The target, an ArsR-family transcriptional regulator from Bacillales, had this sequence: MTVSSHATIDELSACLKVLSDRTRLLMLKVMTKKAYCVCQLVEMFEMSQPAVSQHIAKLKQMHLLTESRKGQWRFYTLNKRAPQYELAMAVLEQIAIDDVTLCAVLENERSADC

The starting design, a 67-residue minibinder, had this one: GRARVRRLFRAYNRLEDELIEVLGRLFAQGIDDDEGPEVQVVMRAYDAVSTELFAARRELAAEEANQ

In silico complex, binder last:
Amino acid sequence: MTVSSHATIDELSACLKVLSDRTRLLMLKVMTKKAYCVCQLVEMFEMSQPAVSQHIAKLKQMHLLTESRKGQWRFYTLNKRAPQYELAMAVLEQIAIDDVTLCAVLENERSADC
Amino acid sequence: GRARVRRLFRAYNRLEDELIEVLGRLFAQGIDDDEGPEVQVVMRAYDAVSTELFAARRELAAEEANQ
């Protein structure tokens, strides 16, 4: 029996539902380059802390994030070992590098304080 | 002070873990309901601790700047 890299219909559907949210899509995009803690994402996305953590929880449920710790802070980044990593990367690669929302989020990073 | 901030961070991290566990269990049951009562209990506790943590962090930073 061969180990498949492809998802079942149910697995694919669940992953796509998680990826379809504007905010989660942008969070994953910035996390392709760098790890972030929740408070940095709060500043970057101009959202409440509980709202950011709720998005992180959903992304972790799909195994799309890995975490590391520095001091007491948890940092999150894209999990290259995720079952749907190739699907997520294929979706993220469709985002225009000059997308206005993406650029605005990245510009807010300079003021993010954590 | 520093001890209070550490205690609040531990509570904050525990509540984040609890939120992820609750959402994961509901997701495994086919329930995608971020506003259900079980999630809302955890979210309210998380919000309260988060507010207190960031206030405590600001107070500590102000104290250290005055040293």

The site had two main parts: a target helix bearing Q49, P50, S53, Q54, A57, K58 and K60, and a loop and strand bearing Q72, W73, R74 and Y76. The binder laid two helices across both, mixing nonpolar packing with hydrogen bonds and adding a salt bridge from its connecting loop. All structures and effects on binding described here were computed, not measured.

The first step was L23V, in the binder's first helix, where leucine rested against the target's Q54 and A57. As I read the prediction, the swap was a large gain for binding, and it was kept. Valine retained both neighbours and also reached the target's K58. Elsewhere the binder's L19 met P50, its A28 met Q61, and its N13 gained a backbone hydrogen bond with R74. Such widespread changes suggest that the shorter side chain let the whole helix settle more snugly.

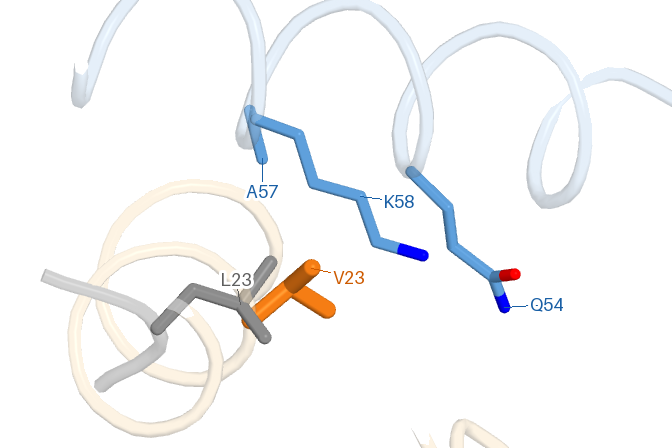
L23V beside the target's Q54, A57 and K58, with the old side chain in gray, the new one in orange and target residues in blue. Dashes in these pictures mark polar contacts in a single prediction; only those that persist from model to model count as bonds in the text.

Next came G24D, at the adjacent binder position, where glycine only grazed the target's A57 and Q61. Introduced into the best design so far, it produced a large loss in predicted binding and was dropped. Aspartate hydrogen-bonded to Q61, but the binder's V23 came away from Q54 and K58, and its L19 shifted from P50 to S53 and Q54. There was probably too little room for a charged side chain, so the new bond came at the expense of nearby packing.

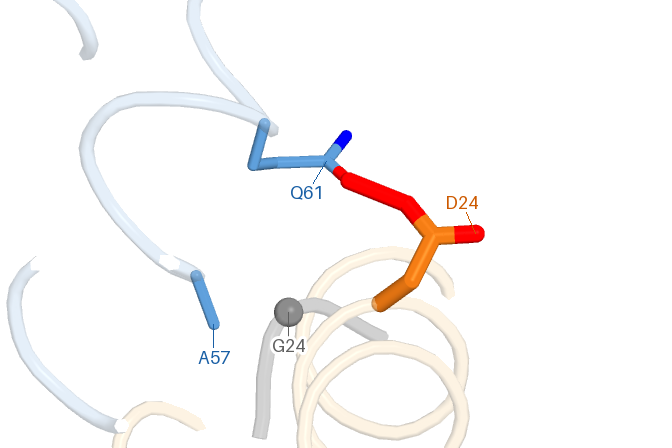
G24D with the target's A57 and Q61.

M43A shortened a methionine in the binder's second helix that lay against the target's P50. Compared with the best design so far, it came out better in predicted binding and was carried forward with V23. Alanine still touched P50, while the binder's L19 gained Q54 and its Y46 stopped packing against S53. A methyl group apparently sufficed beside the proline ring, where the long, flexible methionine may have been in the way.

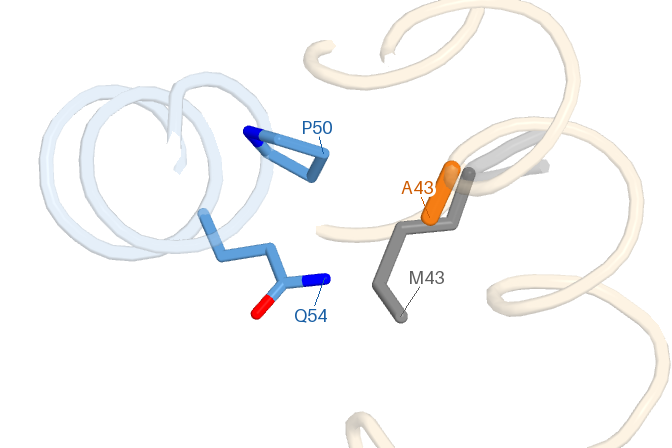
M43A with the target's P50 and Q54.

Farther along that helix, S50D replaced a serine that leaned on the target's Q49. By my reading, this was a loss for modelled binding, and serine stayed. Aspartate also touched Q49, but the binder's Y12 moved its packing from Q49 to W73, and its F54 lost W73. The larger, charged group seems to have unsettled the aromatic residues around it.

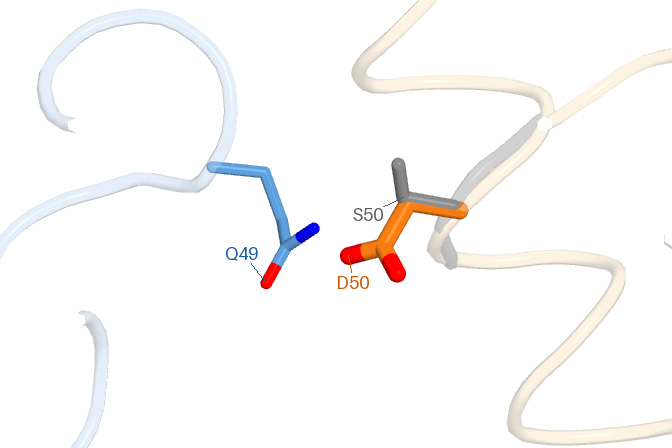
S50D with the target's Q49.

F9M removed a ring from the binder's first helix that sat against the target's Q72 and W73. Placed in the best design so far, it produced no net change in predicted binding and was not kept. Methionine covered the same residues, although the binder's I20 lost touch with K60. A sizeable nonpolar side chain appeared to be enough here, aromatic or not.

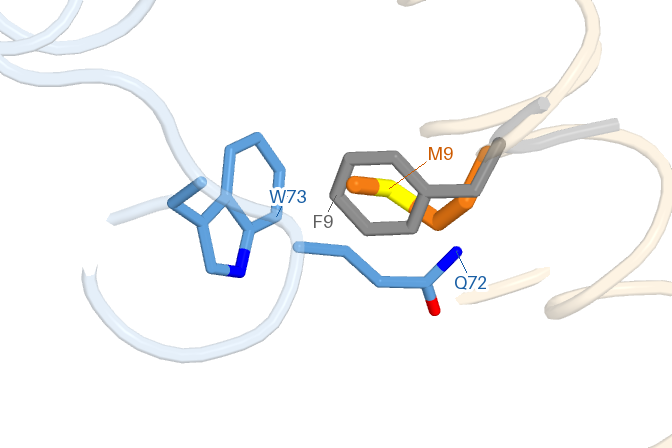
F9M with the target's Q72 and W73.

D17N neutralized a first-helix aspartate that formed a salt bridge with the target's R74. The variant and the best design so far were computed to bind about equally, so aspartate remained. Asparagine made a hydrogen bond to R74, and the contact between the binder's I20 and K60 again lapsed. The arginine seemed about as well served by a neutral polar partner as by a charged one.

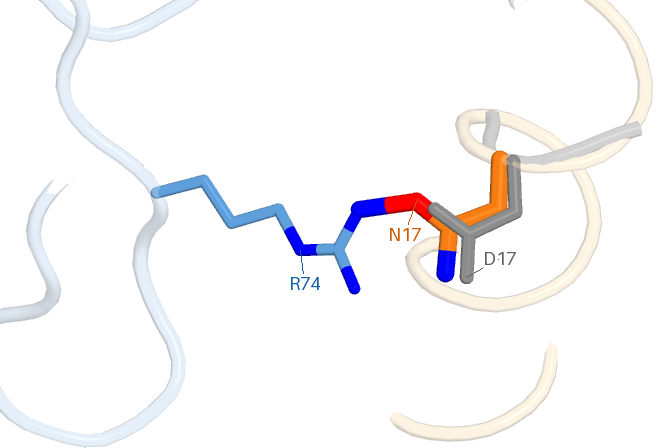
D17N with the target's R74.

V23P changed the binder valine lodged among the target's Q54, A57 and K58. The prediction amounted to a large loss for binding, and valine was retained. Proline made no lasting contact with the target. The binder's A28 left Q61, its Y46 lost a hydrogen bond to Q49, and its Y12 packed against W73 instead of Q49. Proline lacks the backbone amide hydrogen that a helix relies on, so a compact residue here probably helped only while the helix stayed regular.

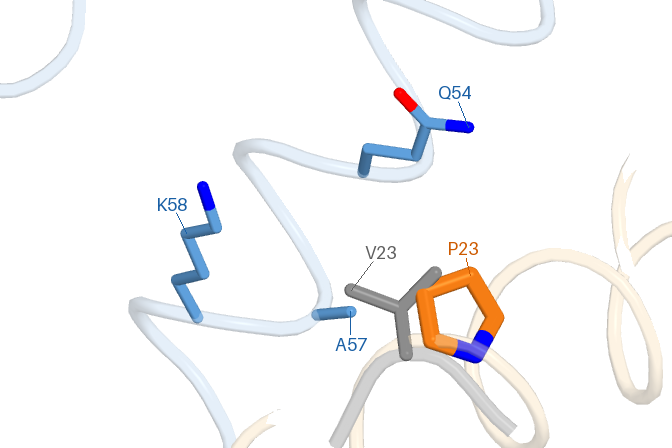
V23P with the target's Q54, A57 and K58.

D17S put a short hydroxyl side chain in place of the binder aspartate paired with the target's R74. In the best design so far, it left expected binding about where it was, and it was not adopted. Serine hydrogen-bonded to R74, the binder's E16 came to lie against that arginine, and its I20 lost K60. Together with the asparagine variant, this suggested that the charge at position 17 was dispensable.

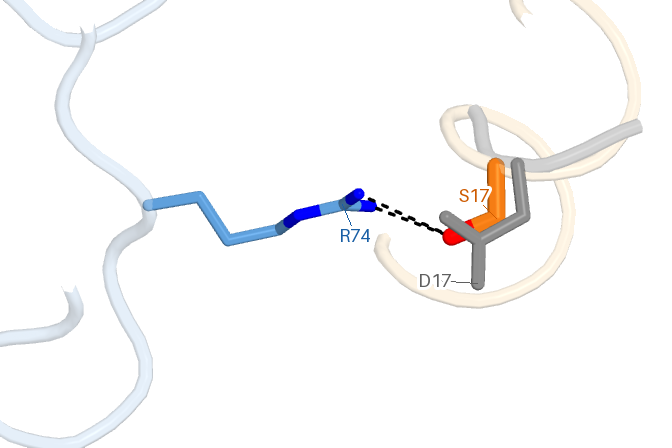
D17S with the target's R74.

F27L trimmed a phenylalanine, late in the binder's first helix, that touched the target's V18, K58 and Q61. Against the best design so far, predicted binding was equivalent, and phenylalanine stayed. Leucine held K58 and Q61 but fell short of V18. The binder's V23 lost Q54 and its A28 lost Q61, while its Y46 regained packing with S53. Leucine presumably preserved enough of the nonpolar surface that mattered.

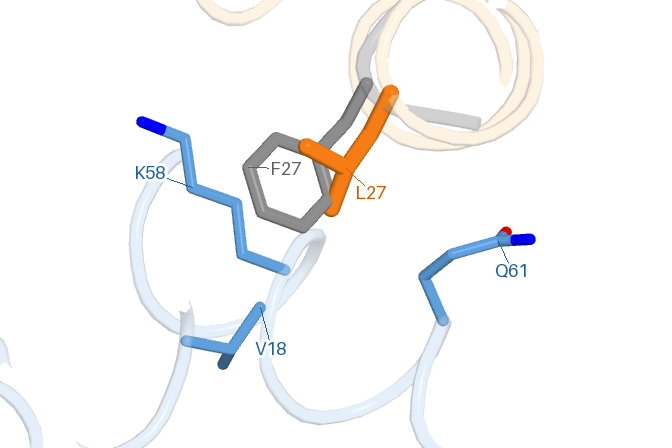
F27L with the target's V18, K58 and Q61.

I20F enlarged a first-helix isoleucine that rested on the target's A57 and K60. Introduced into the best design so far, it brought no net change in computed binding and was set aside. The ring kept those contacts and spread onto the target's S53, I56 and Y76, and the binder's Y46 packed against S53. However, the binder's E16 switched its hydrogen bond from Y76 to S53, and its L19 and A43 both left P50. The gains and losses may simply have cancelled.

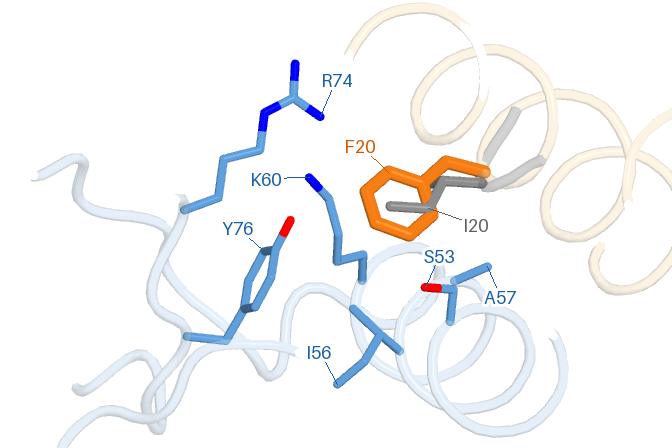
I20F with the target's S53, I56, A57, K60, R74 and Y76.

A helical turn away, E16Q changed a binder glutamate that was hydrogen-bonded to the target's Y76. I took the result as a predicted gain for binding, and Q16 joined V23 and A43. Glutamine bonded to the target's S53 and R74 as well as Y76. The binder's R6 also gained a backbone hydrogen bond with Q72, and its Y46 packed against S53. An amide can both donate and accept hydrogen bonds, whereas a carboxylate only accepts, which probably let glutamine link the two parts of the site.

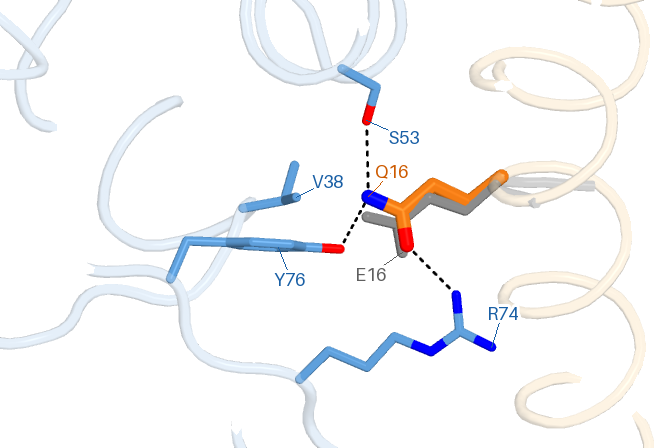
E16Q with the target's V38, S53, R74 and Y76.

L19P replaced a leucine in the middle of the binder's first helix that covered the target's P50 and Q54. Set against the best design so far, it was far worse in predicted binding and was discarded. Proline merely brushed the target's A57. The binder's Q16 lost its bond to S53, its N13 its packing with R74, and its R6 its backbone bond with Q72. Losses so far along the helix pointed to a distorted backbone as well as a missing nonpolar side chain.

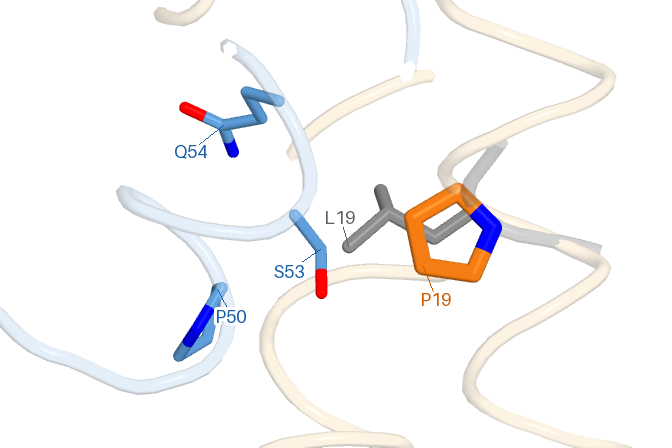
L19P with the target's P50, S53 and Q54.

A28H added a polar ring where a binder alanine, near the end of the first helix, touched the target's Q61. To my eye, the swap was a non-event for modelled binding, and alanine remained. Histidine both lay against Q61 and hydrogen-bonded to it, with no changes elsewhere. At the edge of a site, such a bond may do little more than replace one with water.

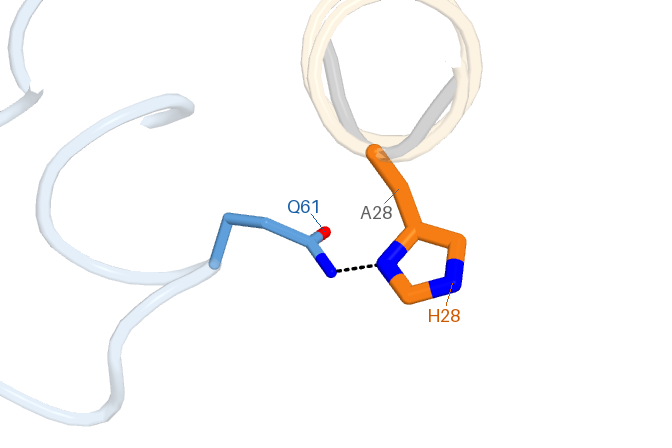
A28H with the target's Q61.

At the other end of that helix, R6Q exchanged a binder arginine joined to the target's Q72 by a backbone hydrogen bond. Made in the best design so far, it produced no net change in predicted binding and was not retained. Glutamine only skimmed Q72, which suggested that the bond had contributed little.

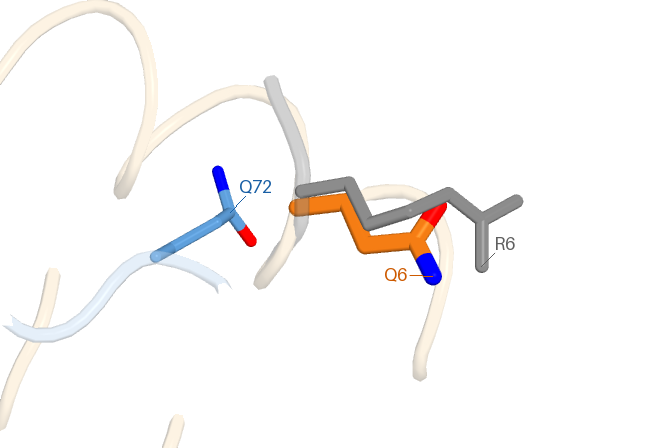
R6Q with the target's Q72.

In the binder's loop, D32E lengthened an aspartate that formed a salt bridge with the target's K58. Computed binding came out level with that of the best design so far, and aspartate stayed. Glutamate made the same bridge, the loop and the lysine probably being flexible enough to absorb the extra methylene.

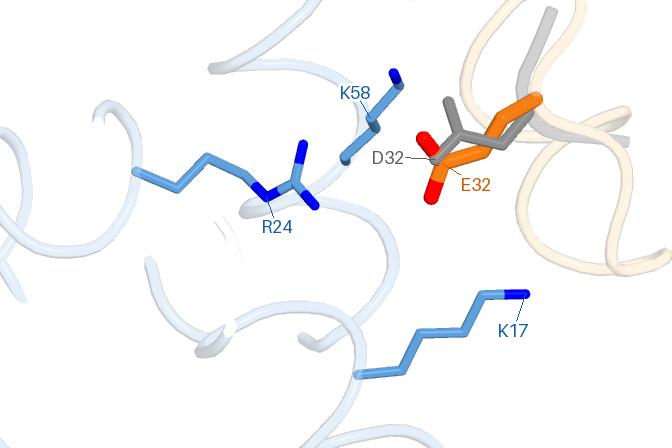
D32E with the target's K17, R24 and K58.

A28N put an amide in place of the binder alanine lying against the target's Q61. As I read it, this made no real difference to predicted binding, and it was not kept. Asparagine scarcely reached Q61. Since alanine, histidine and asparagine fared alike despite their different contacts, the position seemed to bear little load.

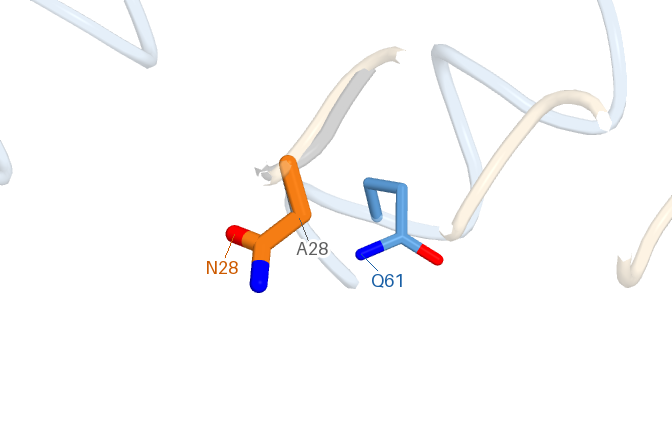
A28N with the target's Q61.

I20F was then tried with Q16 in place, when the binder's isoleucine rested only on the target's A57. Added to the best design so far, it produced no net change in expected binding, and isoleucine stayed. The ring again spanned the target's S53, I56, A57, K60 and Y76, but the binder's Q16 lost its hydrogen bonds to S53 and Y76. Positions 16 and 20 apparently competed for the same patch, trading polar bonds for packing.

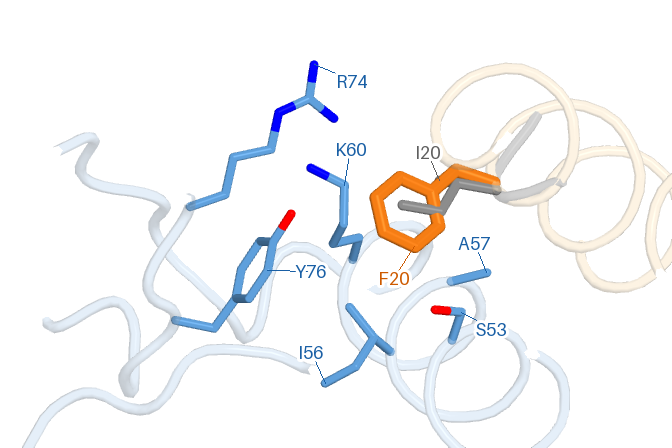
I20F in the Q16 design, with the target's S53, I56, A57, K60, R74 and Y76.

The best design overall carried L23V, M43A and E16Q. Its interface was modelled with confidence, and it was predicted to bind far better than the start. Its sequence was: GRARVRRLFRAYNRLQDELIEVVGRLFAQGIDDDEGPEVQVVARAYDAVSTELFAARRELAAEEANQ

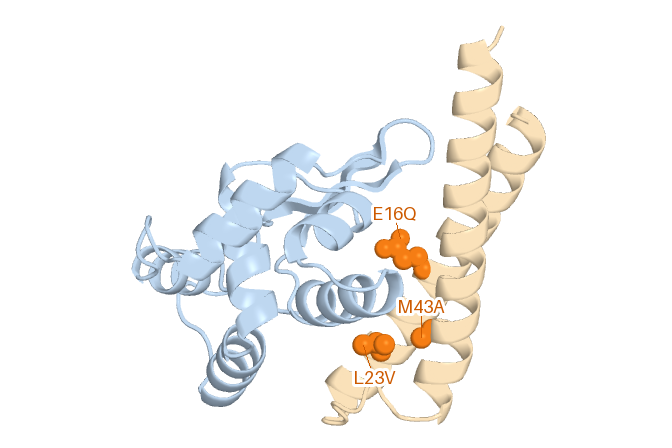
The final complex, with the target in pale blue, the binder in pale orange and the side chains that differ from the start as orange spheres.

For this target, the predictions favored an unbroken first helix lying close to the surface. At binder position 23 they preferred compact valine against Q54, A57 and K58, and at 16 an amide able to link S53, R74 and Y76. Nonpolar residues at binder positions 9, 19, 20 and 27 supplied further packing, with some latitude in shape at 9, 20 and 27. On the second helix they favored small, uncharged residues at 43 and 50. The binder's aromatic Y12, Y46 and F54 covered the target around Q49, P50 and W73, though they were never varied. A polar partner for R74 sufficed at binder position 17, either acid served for K58 at 32, and 6 and 28 tolerated the swaps tried. The things to avoid were proline at 19 or 23 and aspartate at 24 or 50, and added contacts brought no predicted benefit when they displaced those of a neighbour.